The target was the type II restriction enzyme DpnI from an unclassified Psychrobacter, possibly just one domain of it.

Target sequence: MNLHFNQNLAKNYKSPSQIIRVLSEDWVAKQSYCPSCNTEPLAEFTNNQPVADFYCANCNEQYELKSKQAKLSNIINDGAYDTMIERISSDNNPNFFFLTYSQEYSVNNFLIIPKHFFKPDMIVKRKPLSVTAKRAGWVGCNIDLRQVPESGKVFLVKNQQVIPRDNVTEQFQKTLFLRKQSTAPRGWTLDVWQCIDN

Starting antibody Fv, numbered sequentially along each chain: VH: EVQLVESGGGLVQPGGSLRLSCAASEITVSDSNMRWVRQAPGKGLEWVSDIWYSGTILYADSVKGRFSISRDNSKNTMYLQMSDLRAEDTAVYYCARAKKNQLRYFDVWGQGTTVTVSS VL: DIQMTQSPASLSASVGDRVTISCQASQDVSNLLNWYQHKPGRAPKLLIFDVTTLHTGVPSRFSGSGSGTHFTLTISSLQPEDIATYYCLQGQSYPPTFGGGTKVEIK

Co-folded model of the target and the binder:
């Protein structure tokens, strides 16, 4: 796994947000594998489909990518609040990739949080944009990961170190096993995981 | 031995509606990934819509908002409800199946049903 | 959308000839490329998936090769039953897209 983005892909883009989207999505498509079944490569959805960013063509798991130029934190800035709430509440909800990168466009952390660890109360509204802003009234959100146990944060890359595939797949499969056996709401699943971690 | 049989094609006027059916034998439709593909006269194959075993539904841009894919477990049948039909929707429509956890390829196809949209 | 370009659009060959069909993708599709055979009035048939893997029951005279953006279907010894149109299909991203097809005929 090469930890550097292909910066040549950014030559035709000037917006920082577009640059990182193109670079990080290309990196995931070229370097990642399905954490659930170890199949590579991940396939991509188009921008015009109301679904995730990636899927596994073998096992149908879906993945949405969130990226940040910073240290990994328990609070992740994200886009539209209403869109995120709808996403995690649907029968189609994806697993989430979180990627942190350096100023040199190299990967510091790359992890997956399985979809069943997300509850609506983890999605916190930011203040709406001012009435003078270009998108006045738009409501962003933060993702609060403090409720996610460490066993629910499955690293593929941690502090610039690549985690062996067998370890990643084993940890992800443990989370899927508990998902299949639980009939309780997602909150109950987190309680069971916290007990196991202890 | 696994078979898919399309039906419901016919002649329809522009703006009309049709419902296509894809009846399956020796497989369970709701436990499969299902696809519609069409071929216009003198043209190649074109993807139309998918319904995954998980319930995820996807449409081609050319049919989004006009076509609706669905399935009925009690009849082991997938459907394509077509509305606001246009001349460019004239084609042979095929259904296809990929096994659960095998979206990589669709290995079973029907023989097709013909839809003709003309005034 | 990823465009798939097949060449040639048609060909004629004799029984026993080696036939080669190419497929070019506008973007890298990795190994998510499949080949289908389609005879008029019949269901399309999967021949090869993941570039090189023969589907169950497909004769060993069919083979696939390539990677990334350029792919080839080869019939090592053309048979009368191989008269058909052949399509490549990419599965790297939605929408899945077919090549324009290659019609194969016997002289």
């Amino acid at each position: 796994m090469n930890l550097h983005f292909n910066q040549n892909l950014a030559k035709n883009y000037k917006s920082p947000s577009q640059i990182i989207r193109v670079l990080s999505e290309d990196w995931v498509a070229k370097q990642s594998y399905c954490p659930s079944c170890n199949t590579e490569p991940l396939a991509e959805f188009t921008n015009n489909q109301p679904v995730a960013d990636f899927y596994c063509a073998n096992c149908n798991e879906q993945y949405e990518l969130k990226s940040k130029q910073a240290k990994l934190s328990n609070i992740i800035n994200d886009g539209a609040y209403d869109t995120m709430i709808e996403r995690i509440s649907s029968d189609n909800n994806p697993n989430f990739f979180f990627l942190t990168y350096s100023q040199e466009y190299s990967v510091n952390n790359f992890l997956i949080i399985p979809k069943h660890f997300f509850k609506p109360d983890m999605i916190v509204k930011r203040k709406p944009l001012s009435v003078t802003a270009k998108r006045a009234g738009w409501v962003g959100c933060n993702i609060d990961l403090r409720q996610v146990p460490e066993s629910g944060k499955v690293f593929l890359v941690k502090n610039q170190q690549v985690i062996p595939r067998d370890n990643v797949t084993e940890q992800f499969q443990k989370t899927l096993f508990l998902r299949k056996q639980s009939t309780a709401p997602r909150g109950w699943t987190l309680d069971v995981w916290q007990c196991i971690d202890n | 031995e696994v078979q898919l049989v399309e039906s419901g094609g016919g002649l329809v006027q522009p703006g009309g509606s049709l419902r296509l059916s894809c009846a399956a034998s020796e497989i369970t439709v709701s436990d499969s990934n299902m696809r519609w593909v069409r071929q216009a006269p003198g043209k190649g194959l074109e993807w139309v819509s998918d319904i995954w075993y998980s319930g995820t539904i996807l449409y081609a841009d050319s049919v989004k908002g006009r076509f609706s894919i669905s399935r009925d477990n009690s009849k082991n049948t997938m459907y394509l409800q077509m509305s606001d039909l246009r001349a460019e929707d004239t084609a042979v429509y095929y259904c296809a199946r990929a096994k659960k956890n095998q979206l990589r390829y669709f290995d079973v196809w029907g023989q097709g049903t013909t839809v003709t949209v003309s005034s | 959308d990823i465009q798939m370009t097949q060449s040639p659009a048609s060909l004629s060959a004799s029984v026993g000839d080696r036939v080669t069909i190419s497929c070019q993708a506008s973007q890298d599709v990795s190994n998510l490329l499949n080949w289908y055979q389609h005879k008029p009035g019949r269901a399309p048939k999967l021949l090869i998936f993941d570039v090189t893997t023969l589907h169950t029951g497909v004769p060993s005279r069919f083979s696939g090769s390539g990677s990334g953006t350029h792919f080839t279907l080869t019939i090592s010894s053309l048979q009368p039953e191989d008269i058909a149109t052949y399509y490549c299909l990419q599965g790297q991203s939605y929408p899945p897209t077919f090549g324009g097809g290659t019609k194969v005929e016997i002289k």

Nothing was tested at the bench, so all structures and effects on binding are computed predictions.

The first design combined heavy-chain L103I with light-chain Y94I. In CDR-H3, L103 had rested against target Y55, A57 and N60, while Y94 in CDR-L3 lay against target F45 and Y55. The pair was predicted to weaken binding, and the starting Fv remained the baseline. No reliable complex emerged, so the effects could not be separated.

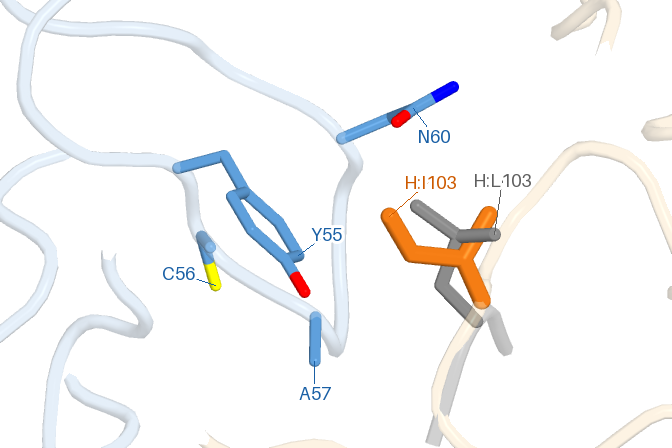
Heavy-chain L103I near target Y55, A57 and N60, with the old side chain gray, the new one orange and target residues blue. Dashes in these pictures mark polar contacts in a single prediction; the discussion ignores those that don't recur across predictions.

Heavy-chain L103I was next paired with light-chain L32Q, replacing a CDR-L1 leucine that touched target P41. Predicted affinity decreased. The binding mode was uncertain, but branching close to the backbone at 103 or a polar amide at 32 may have disturbed the leucines' close fit.

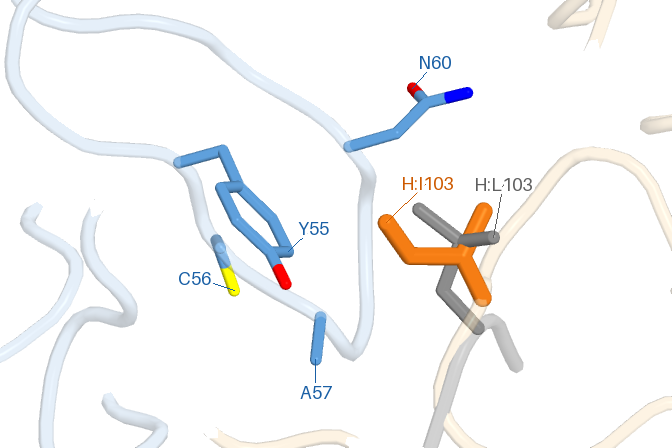
Heavy-chain L103I beside target Y55, C56, A57 and N60.

Light-chain P95R replaced a CDR-L3 proline that only grazed target T46. It was predicted to be deleterious and gave no trustworthy structure. So faint a contact explains little; the proline may instead have held the loop in shape.

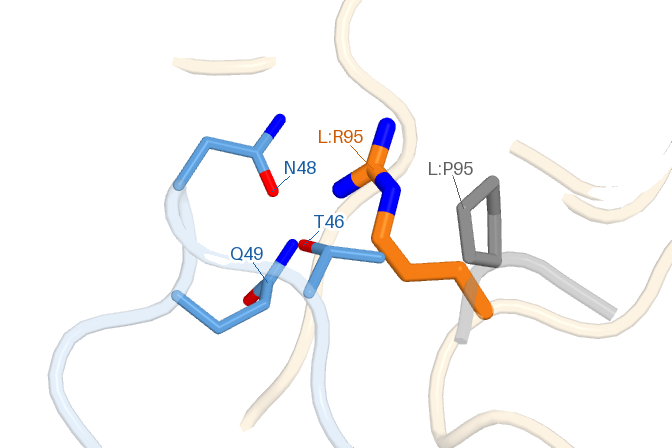
Light-chain P95R overlaid on the baseline pose, near target T46, N48 and Q49.

Heavy-chain Y53P came with light-chain Q92F. Y53 in CDR-H2 had leaned on target N60, and Q92 had hydrogen-bonded to the backbone of target L42 and E44. This design was predicted to bind more weakly, with its placement unresolved. Proline could have distorted CDR-H2, and phenylalanine has no side-chain hydrogen bond to offer.

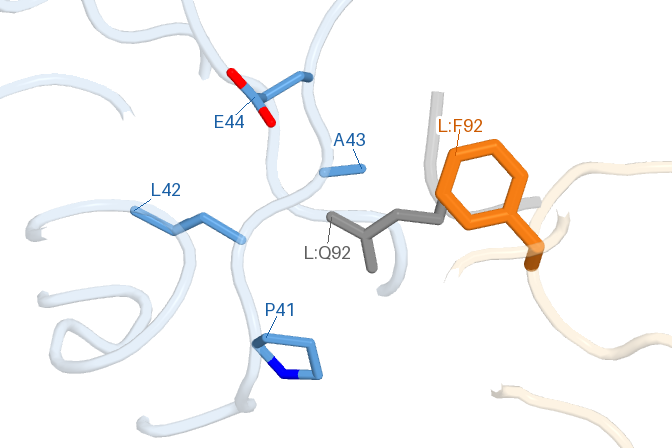
Light-chain Q92F beside target P41, L42, A43 and E44.

Heavy-chain L103D/R104Y altered neighbors that both formed backbone hydrogen bonds with target A57, with R104 also touching target N58. Predicted affinity fell, and the model found no convincing arrangement. Burying an aspartate in the leucine's place would probably be costly, though the tyrosine may have contributed.

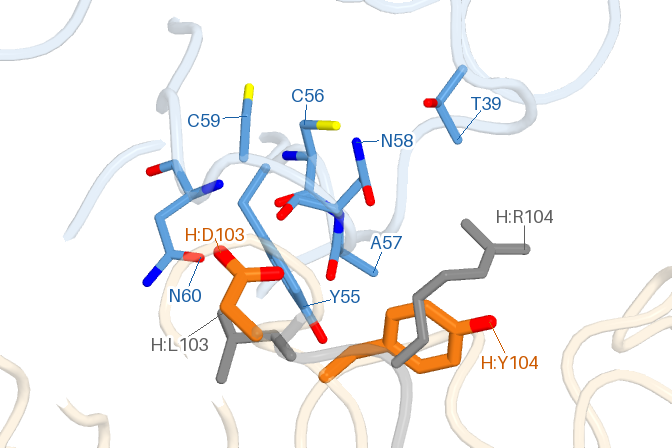
Heavy-chain L103D/R104Y overlaid on the baseline pose, near target Y55, A57, N58 and N60.

Heavy-chain Y53F/R104Q removed the hydroxyl from the ring beside target N60 and shortened the residue lying along target A57 and N58. The combination was predicted to be deleterious. Without a dependable structure, the loss of arginine's reach and charge was only a possible cause.

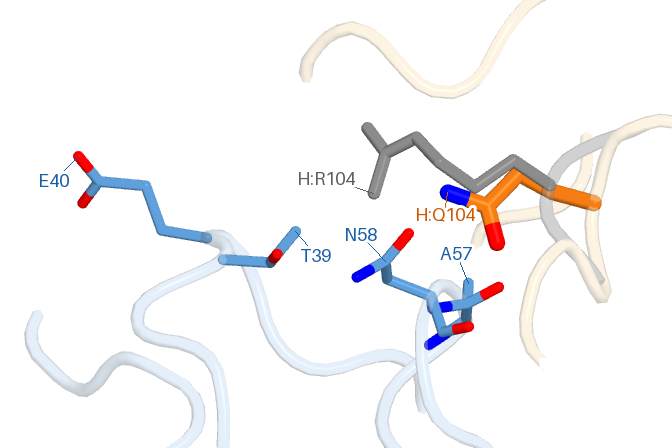
Heavy-chain R104Q overlaid on the baseline pose, near target E40, A57 and N58.

Heavy-chain Y59F was joined by light-chain Y94R. Y59 had bonded to target Q49 through its backbone, and Y94 had covered target F45 and Y55. The changes were predicted to weaken binding and left the docking uncertain. Phenylalanine could retain a backbone bond, so a charge against the target's aromatic rings seemed the likelier problem.

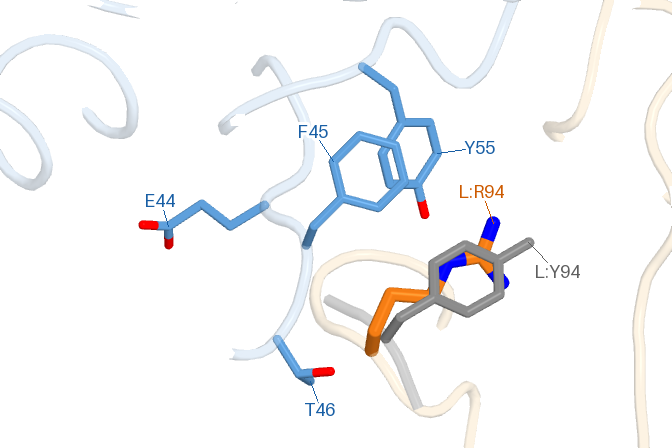
Light-chain Y94R near target E44, F45, T46 and Y55.

Light-chain S30R lengthened a small CDR-L1 residue touching target P41. It was predicted to strengthen binding and became the baseline. The arginine kept that contact, lay against target K30 and hydrogen-bonded to the backbone of target A29. Its reach to this helix apparently outweighed a lost contact between heavy-chain N101 and target C59.

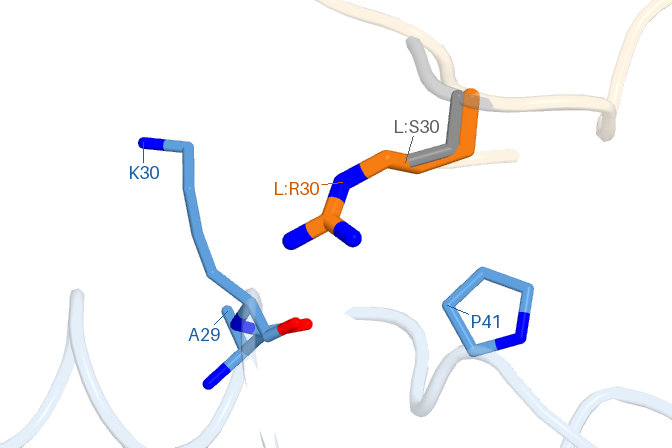
Light-chain S30R with target A29, K30 and P41.

Heavy-chain T56A/L58V trimmed CDR-H2, where T56 had hydrogen-bonded to target Q62 and L58 had nestled against target F45, Q49 and V51. Predicted affinity decreased sharply. No credible complex remained, plausibly because alanine lacked the hydroxyl and valine fell short of the nonpolar patch.

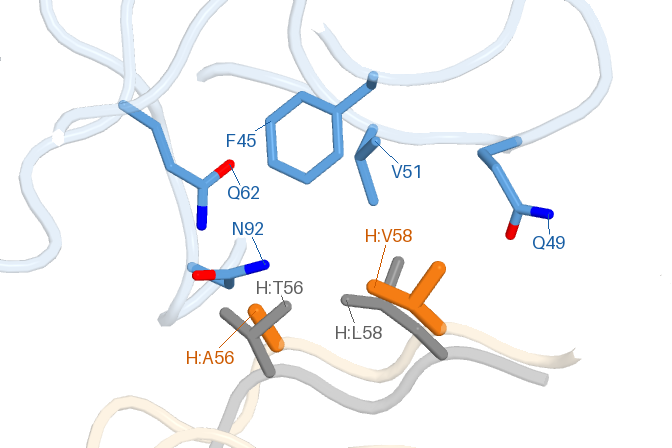
Heavy-chain T56A/L58V near target F45, Q49, V51, Q62 and N92.

Heavy-chain Y53F was then tried alone, at the ring touching target N60. It was predicted to be essentially neutral and was not adopted. Phenylalanine made the same contact, suggesting that the hydroxyl was dispensable and that R104Q had caused the earlier pair's decline.

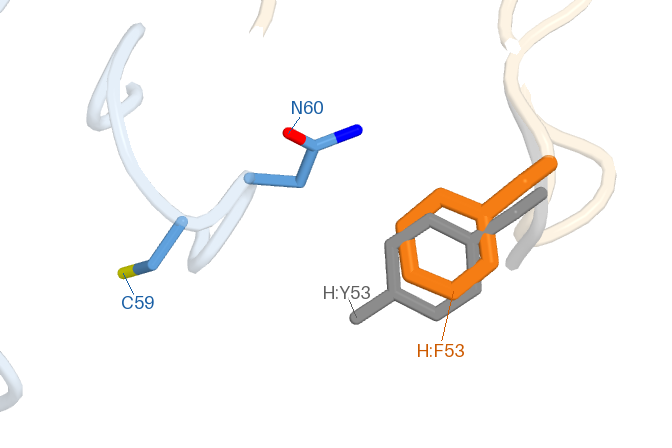
Heavy-chain Y53F beside target C59 and N60.

Heavy-chain K100Y and light-chain Y94W replaced a lysine that brushed target N58 and N60 and the tyrosine over target F45 and Y55. The design was predicted to bind much more weakly and could not be placed reliably. Either bulky ring might have crowded the interface.

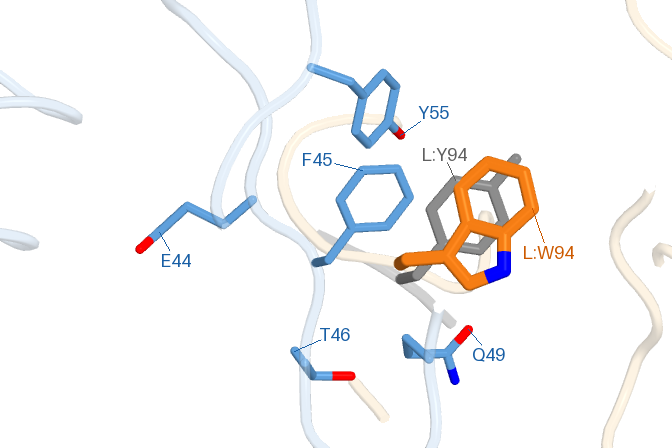
Light-chain Y94W near target E44, F45, Q49 and Y55.

Light-chain V29R/Y94I changed a valine with no stable target contact and, again, the tyrosine on target F45 and Y55. The pair was predicted to be beneficial and became the baseline. I94 kept those contacts and the backbone bond to target E44, reached target Q49 and added backbone bonding to target T46, while R29 only skimmed E44. Heavy-chain K100 gained a backbone bond to target N60, as heavy-chain N33 and W52 lost touch with it. A compact nonpolar residue may have let CDR-L3 settle closer, although neither change was isolated.

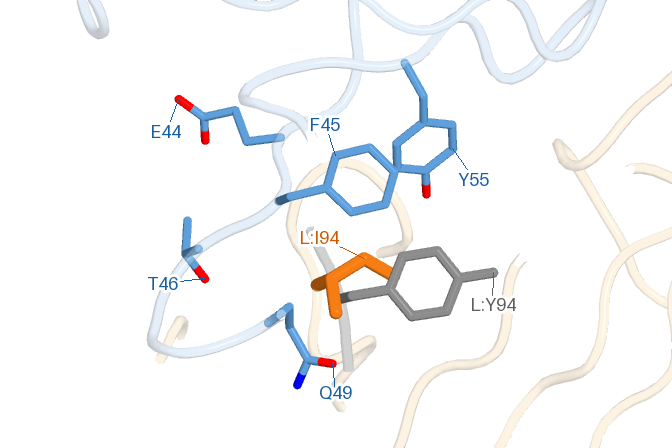
Light-chain Y94I with target E44, F45, T46, Q49 and Y55.

Light-chain Q92Y/I94K replaced the glutamine now against target P41 and the isoleucine against target F45, Q49 and Y55. Predicted affinity dropped steeply, and the binding mode became unclear. Lysine probably suited the aromatic patch poorly, and tyrosine may have been too bulky at 92.

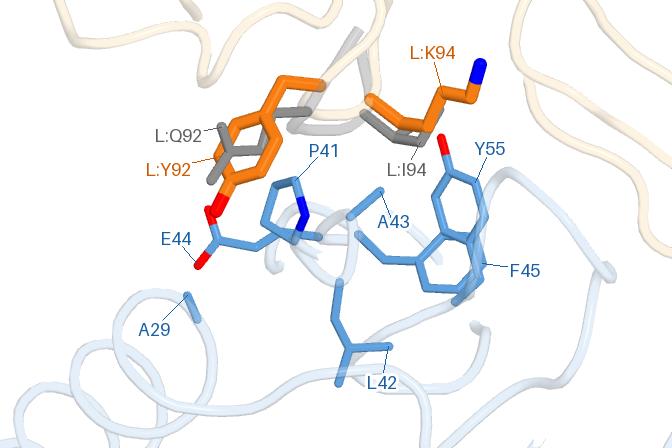
Light-chain Q92Y/I94K near target P41, E44, F45 and Y55.

Heavy-chain Q102S/L103I altered the residue touching target N58 and the leucine spanning target Y55, A57 and N60. It was predicted to weaken binding. Serine made only glancing contact, and isoleucine no longer reached N60, although heavy-chain N33 regained its bond there. Both replacements seemed to cover less of the target.

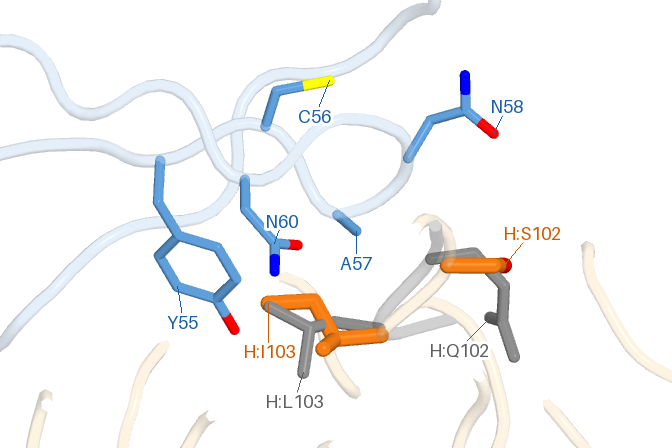
Heavy-chain Q102S/L103I with target Y55, A57, N58 and N60.

Heavy-chain Y53F returned with light-chain N31K. By now Y53 had no steady target contact, while N31 hydrogen-bonded to the backbone of target E40. Predicted affinity increased, making this the baseline. F53 stayed clear of the target, K31 only grazed target E40 and P41, and heavy-chain Q102 lost its contact with target N58. These contacts did not explain the gain, though added positive charge near E40 may have helped.

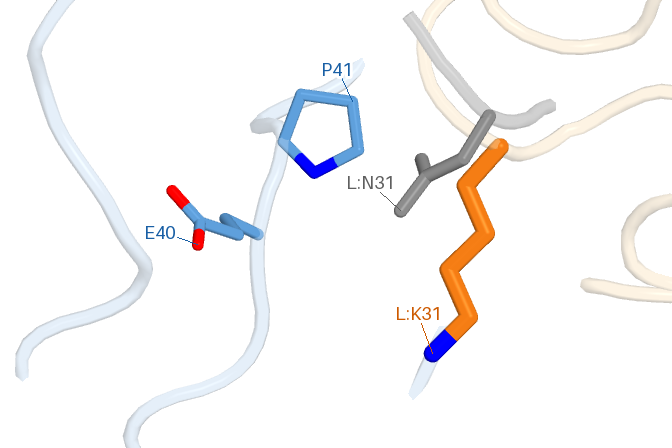
Light-chain N31K beside target E40 and P41.

Light-chain L32Q was tested alone, with the leucine now resting on target A57. It was predicted to be strongly deleterious and yielded no dependable complex. Glutamine is similar in size, so the position probably needed a nonpolar surface against the alanine's methyl group.

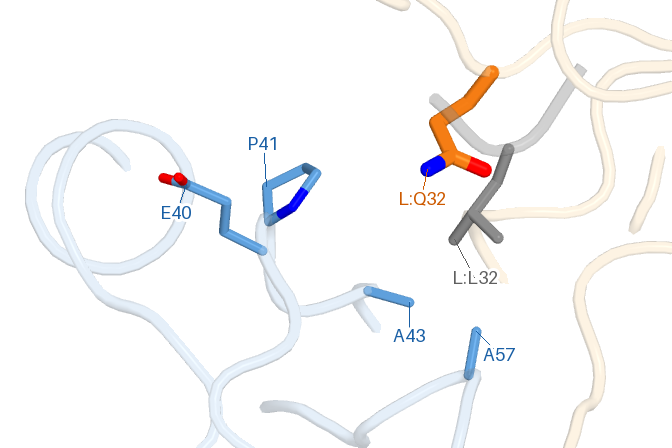
Light-chain L32Q near target E40, P41, A43 and A57.

The best design carried heavy-chain Y53F and light-chain V29R/S30R/N31K/Y94I. It was predicted to bind much more tightly than the starting Fv, with moderate confidence in the modelled interface.

Final sequence: VH: EVQLVESGGGLVQPGGSLRLSCAASEITVSDSNMRWVRQAPGKGLEWVSDIWFSGTILYADSVKGRFSISRDNSKNTMYLQMSDLRAEDTAVYYCARAKKNQLRYFDVWGQGTTVTVSS VL: DIQMTQSPASLSASVGDRVTISCQASQDRRKLLNWYQHKPGRAPKLLIFDVTTLHTGVPSRFSGSGSGTHFTLTISSLQPEDIATYYCLQGQSIPPTFGGGTKVEIK

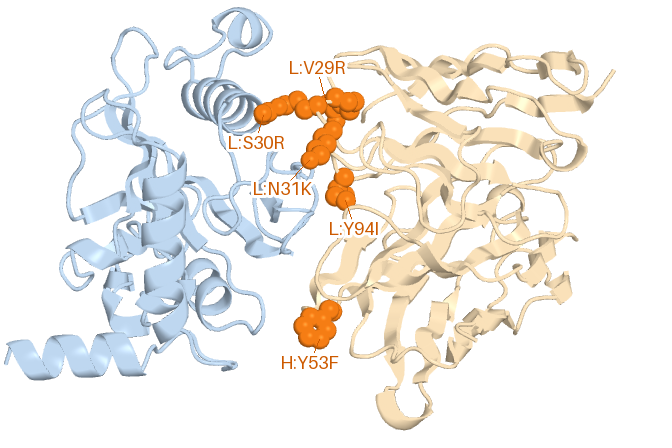
The final complex, with the target pale blue, the antibody pale orange and side chains that differ from the start as orange spheres.

The predictions favored nonpolar cover over target F45, V51, Y55 and A57, supplied by heavy-chain W52, L58 and L103 and light-chain L32 and I94. Backbone hydrogen bonds tied light-chain Q92 and I94 to target E44, and heavy-chain L103 to target A57. Around this core, the model preferred polar partners: heavy-chain T56 for target Q62 and N92, heavy-chain R104 for target N58, and a long, positive side chain at light-chain 30, where arginine finally bonded to the backbone of target A29 and K30 and formed a salt bridge with target E40.

The clearest changes to avoid were glutamine at light-chain 32 and arginine in place of light-chain P95. Evidence from combined changes also argued against charge or tryptophan at light-chain 94, aromatics at light-chain 92, replacing heavy-chain L103 or R104, and trimming heavy-chain T56 and L58. Added positive charge fared best in CDR-L1, at the edge of the interface near target E40.